# Mutants of a minibinder against a Eubacteriales zinc-ribbon protein

The starting design is a 74-residue minibinder that sets a helix and a strand against a zinc-ribbon domain-containing protein from Eubacteriales. All structures and binding effects are computed rather than measured, and may be mistaken.

Target sequence: MDERVRELLDRVRGTALTVSEAAGTTARYAAKCAGQTVDIAKLNMKIFDLKSDINNLLREVGQTVYDTHLGRTADQSALEEKLGQIDQKNRAIDELKDRIAALKHAKECPACGASCGRDDKFCKSCGRPF

Starting binder: SEEEEREYERLLDELAIAFVEFLQNDPGAAIEMRTDSGGRVKFRLFFPDGSERPANSAEEALELFRRIKRAQDQ

Predicted structure:
Amino acid sequence: MDERVRELLDRVRGTALTVSEAAGTTARYAAKCAGQTVDIAKLNMKIFDLKSDINNLLREVGQTVYDTHLGRTADQSALEEKLGQIDQKNRAIDELKDRIAALKHAKECPACGASCGRDDKFCKSCGRPF
Amino acid sequence: SEEEEREYERLLDELAIAFVEFLQNDPGAAIEMRTDSGGRVKFRLFFPDGSERPANSAEEALELFRRIKRAQDQ
Repeated sequence: MDERVRELLDRVRGTALTVSEAAGTTARYAAKCAGQTVDIAKLNMKIFDLKSDINNLLREVGQTVYDTHLGRTADQSALEEKLGQIDQKNRAIDELKDRIAALKHAKECPACGASCGRDDKFCKSCGRPF
Repeated sequence: SEEEEREYERLLDELAIAFVEFLQNDPGAAIEMRTDSGGRVKFRLFFPDGSERPANSAEEALELFRRIKRAQDQ
């Protein structure tokens, strides 16, 4: 195996494990999930878009690796940039998942609609008691 | 651009509201989101009677949701 190909695969392998389950980028929402808030639905849509972006970047990385295998000249700087973008988007996904988890432990204020902690005695936005 | 980001956020707000409303008002309903190889987001709405309605963009999906809501309000 070409040492350059091995190096590229090693750099991609850790990133690709996070994305391989998103092949075909599809999300399905059923009626029993209708208890989700608008905020959670929006965050899931952002995650969906980020996963789609990562899938496209991985396709481009894979093309570069295959071109290297065929003996073609690879742009290492562009490859490193794409890998960096994948890393950034994976971090963004993790942050959005954390926000969703926090919202699932929250309640909405009946007066102003703000998201508050389930154990809060008062709305953090408007100050009204629960 | 900043304008494009604002439009994206607005579109997501509208889609999120429509998703929640559709799923709450139609027992057995489902929504599928999918991207094609060109990065375009496509939708498919599933109804309890087994029928399906596609939408090939977020804008088409929003219009379909609005039509469904208008029919339910009559």

The binder's first helix lies along the target helix from Val38 to Asp49, combining nonpolar contacts around target Met45 with salt bridges to target Lys42 and Lys46. Its first strand pairs with the target backbone at Thr25, Ala27 and Tyr29. Each mutant is made from, and compared with, the best design so far, called the incumbent.

## The paired strand and the helix beside it

The first mutant changes aspartate 26 to asparagine and alanine 30 to glutamate. The binder's loop aspartate only grazes target Ala31, and its strand alanine grazes target Arg28, Tyr29 and Ala30. Relative to the start, the pair makes the predicted interaction stronger. Glu30 rests against target Arg28 and Ala30, forming a salt bridge with the arginine, and binder Gly39 gains a backbone hydrogen bond to target Ser52. Asn26 has no stable contact, so the charge pair is the likelier cause, although neither mutation is tested alone. Both are carried forward.

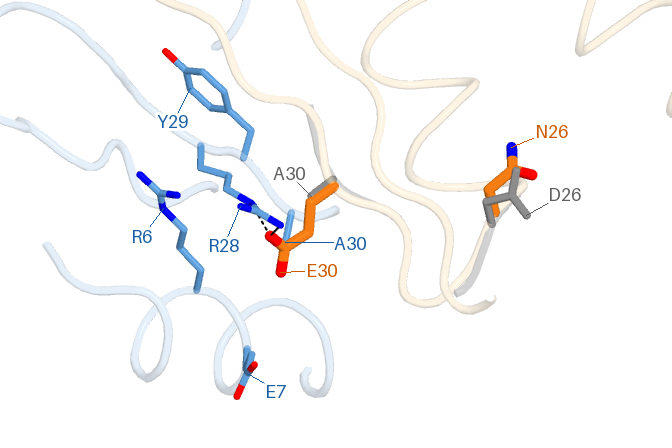
Aspartate 26 to asparagine and alanine 30 to glutamate near target Arg28, Tyr29 and Ala30, with old side chains gray, new ones orange and target residues blue. The close-ups each come from a single predicted structure, whose polar contacts are dashed; some don't hold up in repeat predictions, and the text doesn't count them.

Leucine 15 to isoleucine alters a first-helix residue that touches target Met45. Introducing it greatly decreases predicted affinity. Ile15 still meets Met45, so the contacts do not explain the loss; a side chain branched next to the backbone may suit this helix less well.

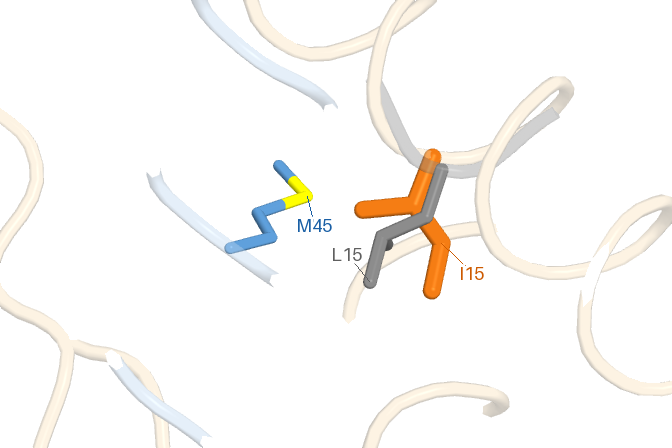
Leucine 15 to isoleucine beside target Met45.

Methionine 33 to asparagine comes with arginine 34 to leucine in the first strand. The methionine lies against target Tyr29, Met45 and Phe48, and the arginine against target Thr26. Together, the mutations are expected to worsen binding sharply. Leu34 still touches Thr26 and Asn33 keeps the backbone pairing, but Asn33 misses Met45, and binder Tyr8 and Ser37 also lose contacts. A short polar group probably fits this nonpolar patch poorly, though either mutation could contribute.

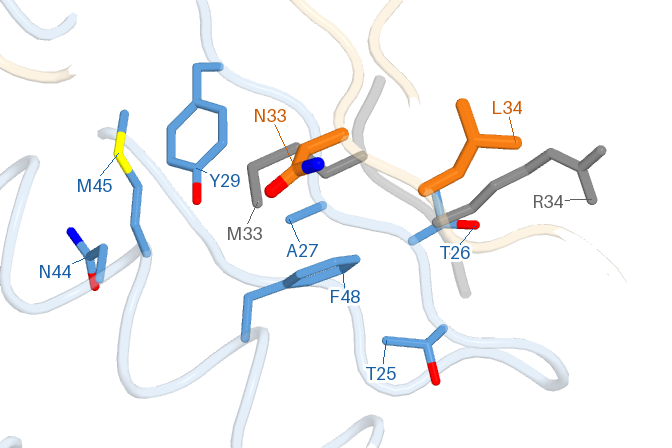
Methionine 33 to asparagine and arginine 34 to leucine, with target Thr26, Tyr29, Met45 and Phe48.

## Along the target helix

Tyrosine 8 to arginine replaces a first-helix ring that leans on target Asp49 and hydrogen-bonds to it. Against the incumbent, this mutant loses heavily on computed affinity. No reliable bound arrangement emerges, which suggests that an opposite charge cannot substitute for the tyrosine's fit against Asp49.

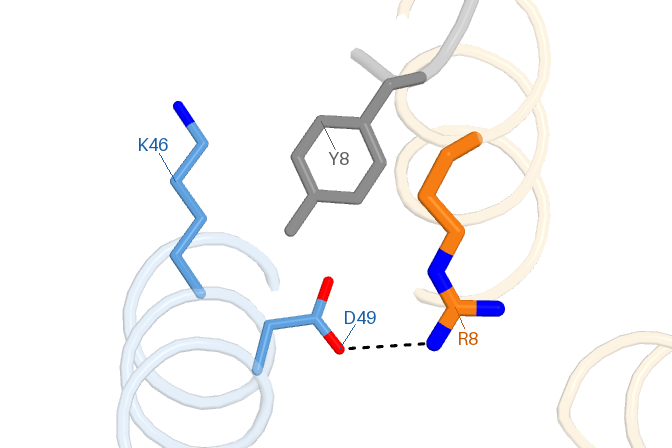
Tyrosine 8 to arginine, with target Lys46 and Asp49.

Aspartate 13 to leucine, in the same helix, changes a salt-bridge partner of target Lys42. In this binder, the mutation strongly reduces predicted binding. The mutant cannot be placed with confidence, plausibly because leucine offers the lysine no complementary charge.

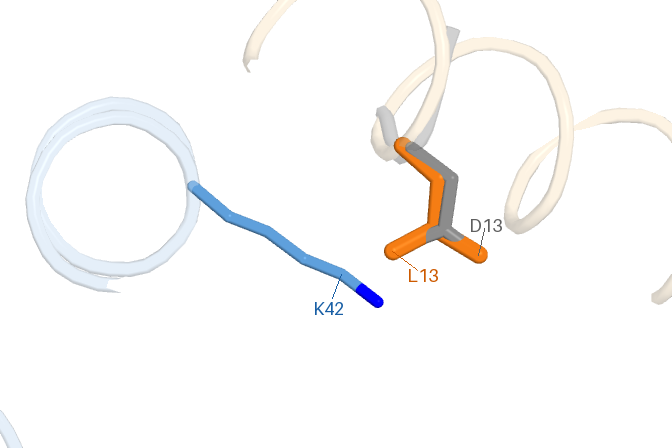
Aspartate 13 to leucine, overlaid on the incumbent's pose beside target Lys42.

Alanine 58 to methionine lengthens a second-helix residue that has no lasting target contact. Compared with the incumbent, it strengthens the modelled interaction. Met58 reaches target Met45 and Asp49, while binder Met33, Thr35 and Arg40 gain contacts with target Asn44, Lys51 and Ser52, respectively. The longer side chain appears to span a gap that alanine leaves open. This mutant becomes the incumbent.

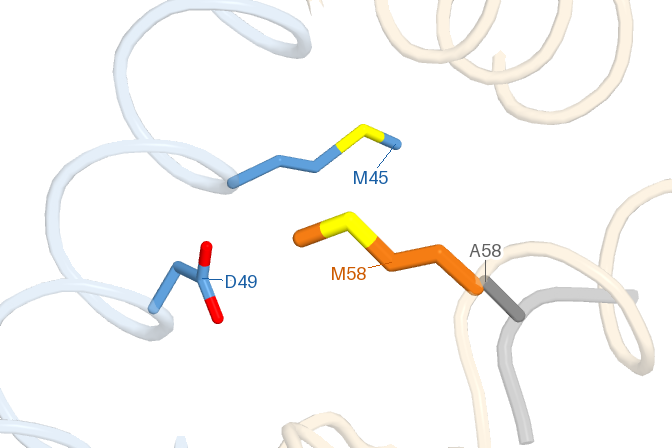
Alanine 58 to methionine, with target Met45 and Asp49.

## The loop and the entry to the first strand

Proline 27 to methionine affects a binder loop residue that only brushes target Ala31. Introducing it lowers predicted affinity severely and leaves no dependable pose. So slight a contact does not account for this; proline's rigidity may help position the strand that follows.

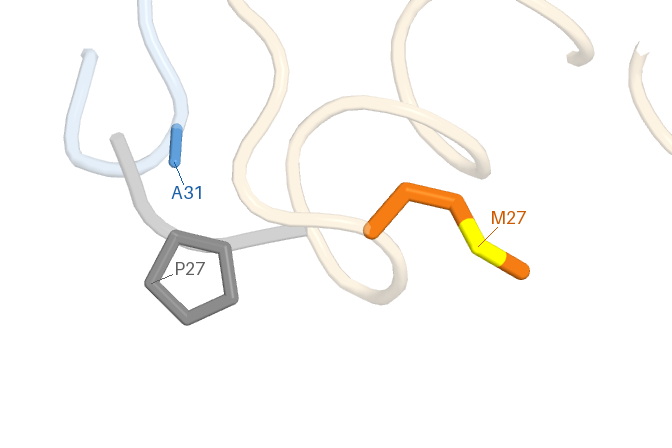
Proline 27 to methionine, overlaid on the incumbent's pose near target Ala31.

Consider isoleucine 31 to glutamate with glutamate 32 to leucine, where the isoleucine pairs with the backbone of target Tyr29 and the original glutamate touches target Thr26. Binding is expected to become much worse. Neither new residue holds a contact, and the binder shifts: its Val20 meets target Thr37, but its Phe19 and Leu23 leave Tyr29 and its Glu30 no longer rests on target Arg28. Disrupted strand pairing is a likely cause, though it cannot be assigned to one mutation.

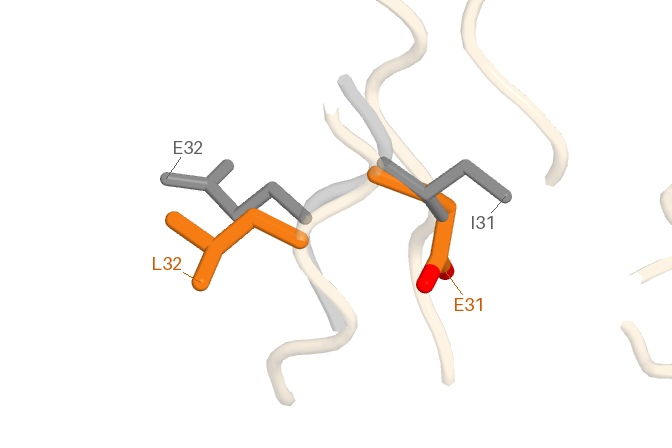
Isoleucine 31 to glutamate and glutamate 32 to leucine, with the incumbent overlaid on the new pose and no target residue near enough to draw.

## From target Lys42 to Ser52

Glutamate 9 to tyrosine accompanies leucine 12 to glutamine in the first helix. The glutamate forms salt bridges with target Lys42 and Lys46, and the leucine lies against both. The mutant falls far behind the incumbent on predicted affinity. Tyr9 finds no steady partner, while Gln12 touches target Met45 and hydrogen-bonds to target Asp49, and several other contacts rearrange. The new bond apparently cannot make up for abandoning the lysines.

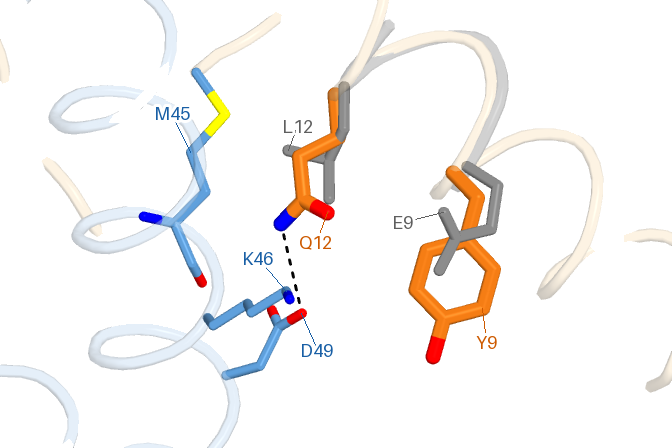
Glutamate 9 to tyrosine and leucine 12 to glutamine, with target Met45, Lys46 and Asp49.

Valine 41 to alanine trims a second-strand residue that contacts target Phe48 and Asp49. Here the mutation reduces computed binding. Ala41 retains only Phe48, and binder Tyr8, Met33 and Thr35 each lose some packing, suggesting that valine's bulk also supports the surrounding interface.

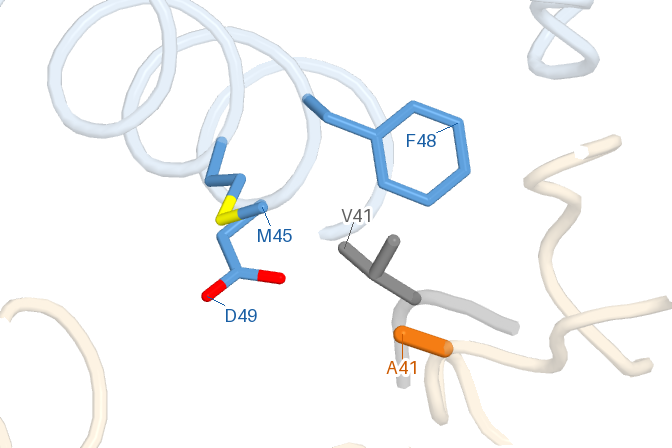
Valine 41 to alanine, with target Met45, Phe48 and Asp49.

Threonine 35 to valine is combined with methionine 58 to phenylalanine. The threonine pairs with the backbone of target Thr25 and touches target Phe48, Lys51 and Ser52; the methionine meets target Met45 and Asp49. Relative to the incumbent, the predicted interaction is stronger. Val35 keeps all those partners of the threonine except Phe48, and Phe58 keeps the methionine's. Binder Ala16 gains contact with Met45, while binder Arg40 and Val41 each give up a contact. Better nonpolar fit is possible, but the contacts offer no clear explanation. Both mutations are carried forward.

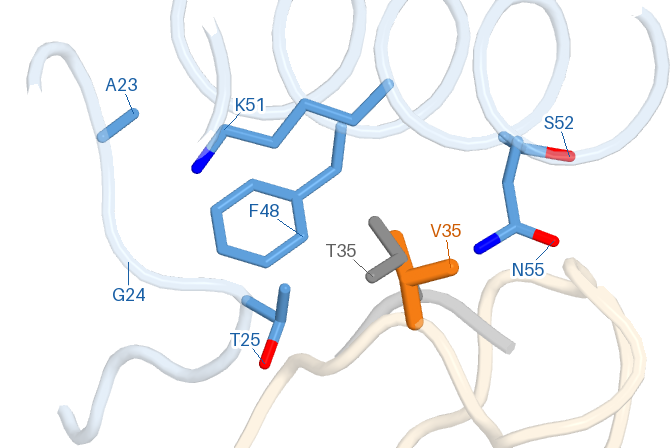
Threonine 35 to valine, with target Thr25, Phe48, Lys51 and Ser52.

## The nonpolar center

Valine 20 to methionine is paired with methionine 33 to valine. The first-helix valine touches target Val38, and the strand methionine spans target Tyr29, Asn44, Met45 and Phe48. Introducing the pair greatly decreases modelled affinity, and no trustworthy complex results. Crowding at binder position 20, a cavity at position 33, or both could be responsible.

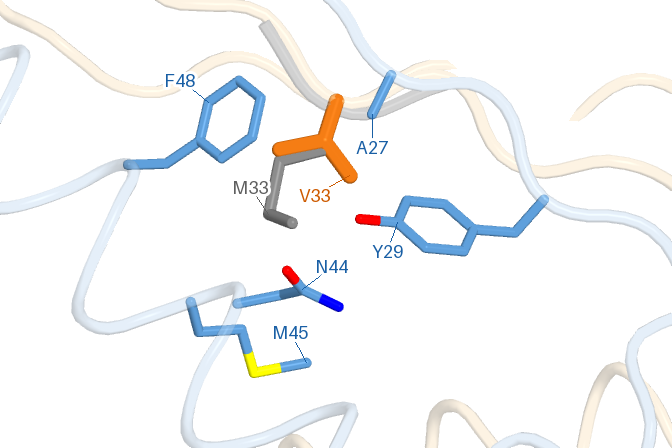
Methionine 33 to valine, overlaid on the incumbent's pose among target Tyr29, Asn44, Met45 and Phe48.

Methionine 33 to phenylalanine alters the same site, alongside arginine 40 to asparagine at a second-strand position that skims target Ser52. The combination is expected to worsen binding. Phe33 keeps the methionine's partners except target Asn44, and Asn40 remains marginal. Binder Phe19 and Val20 gain target Gln36 and Thr37, respectively, while binder Leu23 loses target Ala30. A rigid ring may fit less comfortably than flexible methionine, though its effect is not isolated.

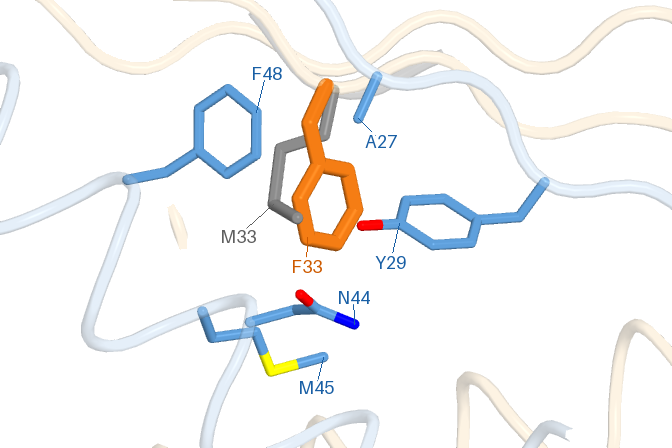
Methionine 33 to phenylalanine among target Tyr29, Asn44, Met45 and Phe48.

Tyrosine 8 to phenylalanine, with leucine 15 to isoleucine, changes the residues that hydrogen-bond to target Asp49 and touch target Met45, respectively. This mutant loses to the incumbent by a wide margin on predicted affinity, and its placement is uncertain. Ile15 was already very unfavorable alone, so the cost of removing the hydroxyl is unknown.

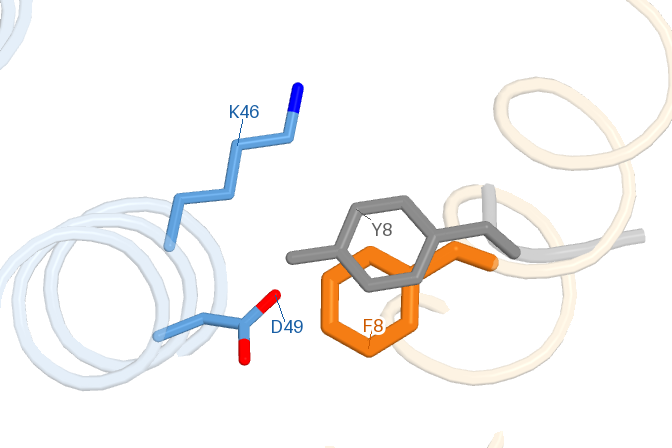
Tyrosine 8 to phenylalanine, overlaid on the incumbent's pose near target Lys46 and Asp49.

## The flanks of the interface

Phenylalanine 46 to aspartate replaces a second-strand ring that rests on target Arg28. In this binder, it leaves predicted binding about the same. Asp46 forms a salt bridge with that arginine and binder Glu32 gains contact with it, but the like charge of binder Arg44 also comes close. These gains and losses may cancel, and the incumbent stays.

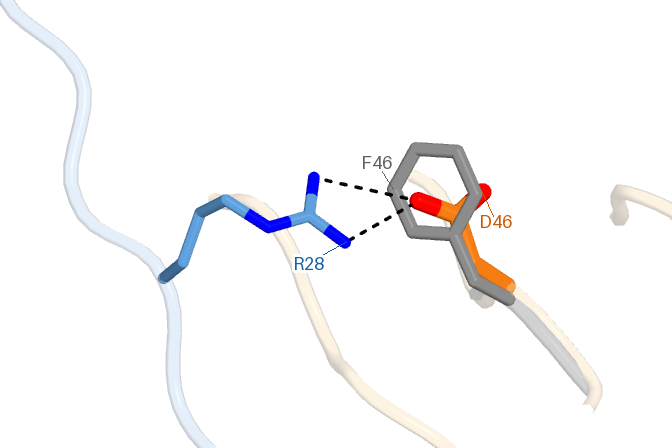
Phenylalanine 46 to aspartate beside target Arg28.

Valine 35 to isoleucine comes with phenylalanine 58 to asparagine. The valine contacts target Thr25, Lys51 and Ser52, and the ring contacts target Met45 and Asp49. Relative to the incumbent, the computed interaction is neither clearly stronger nor weaker. Ile35 keeps the backbone pairing and lies against target Thr25, Phe48 and Lys51, Asn58 hydrogen-bonds to Asp49, and binder Met33 loses target Asn44. The new contacts may offset the lost packing. Neither mutation is kept.

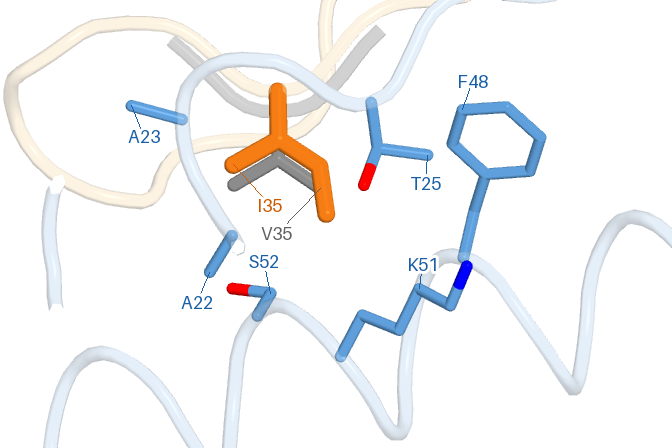
Valine 35 to isoleucine, with target Thr25, Phe48, Lys51 and Ser52.

## The whole interface

The best design carries Asn26, Glu30, Val35 and Phe58. It is predicted to bind far better than the start, with a confidently modelled interface.

Final binder: SEEEEREYERLLDELAIAFVEFLQNNPGAEIEMRVDSGGRVKFRLFFPDGSERPANSFEEALELFRRIKRAQDQ

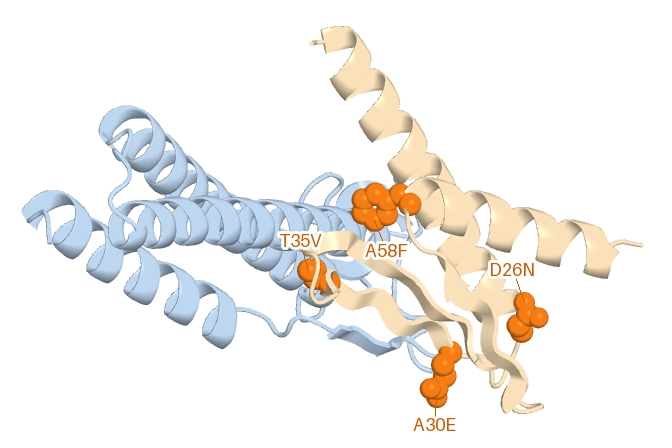
The final complex, with the target pale blue, the binder pale orange and side chains that differ from the start as orange spheres.

The predictions favor a binder that pairs with the target backbone from Thr25 to Tyr29 and covers target Met45 and Phe48 with well-fitted nonpolar side chains: leucine at 15, methionine at 33 and valine at 41. Around these, they favor tyrosine at 8 for target Asp49, and acids at 9 and 13 with leucine at 12 for the target lysines. Glutamate at 30 suits target Arg28, and position 58 benefits from a side chain that reaches target Asp49. Position 46 accepts phenylalanine or aspartate, and position 35 accommodates valine or isoleucine. Several of these preferences rest on paired mutations.

The predictions disfavor removing the lysines' acidic partners, shrinking or reshaping the central nonpolar residues, placing polar side chains at binder positions 31 or 33, and exchanging the loop's Pro27 for methionine.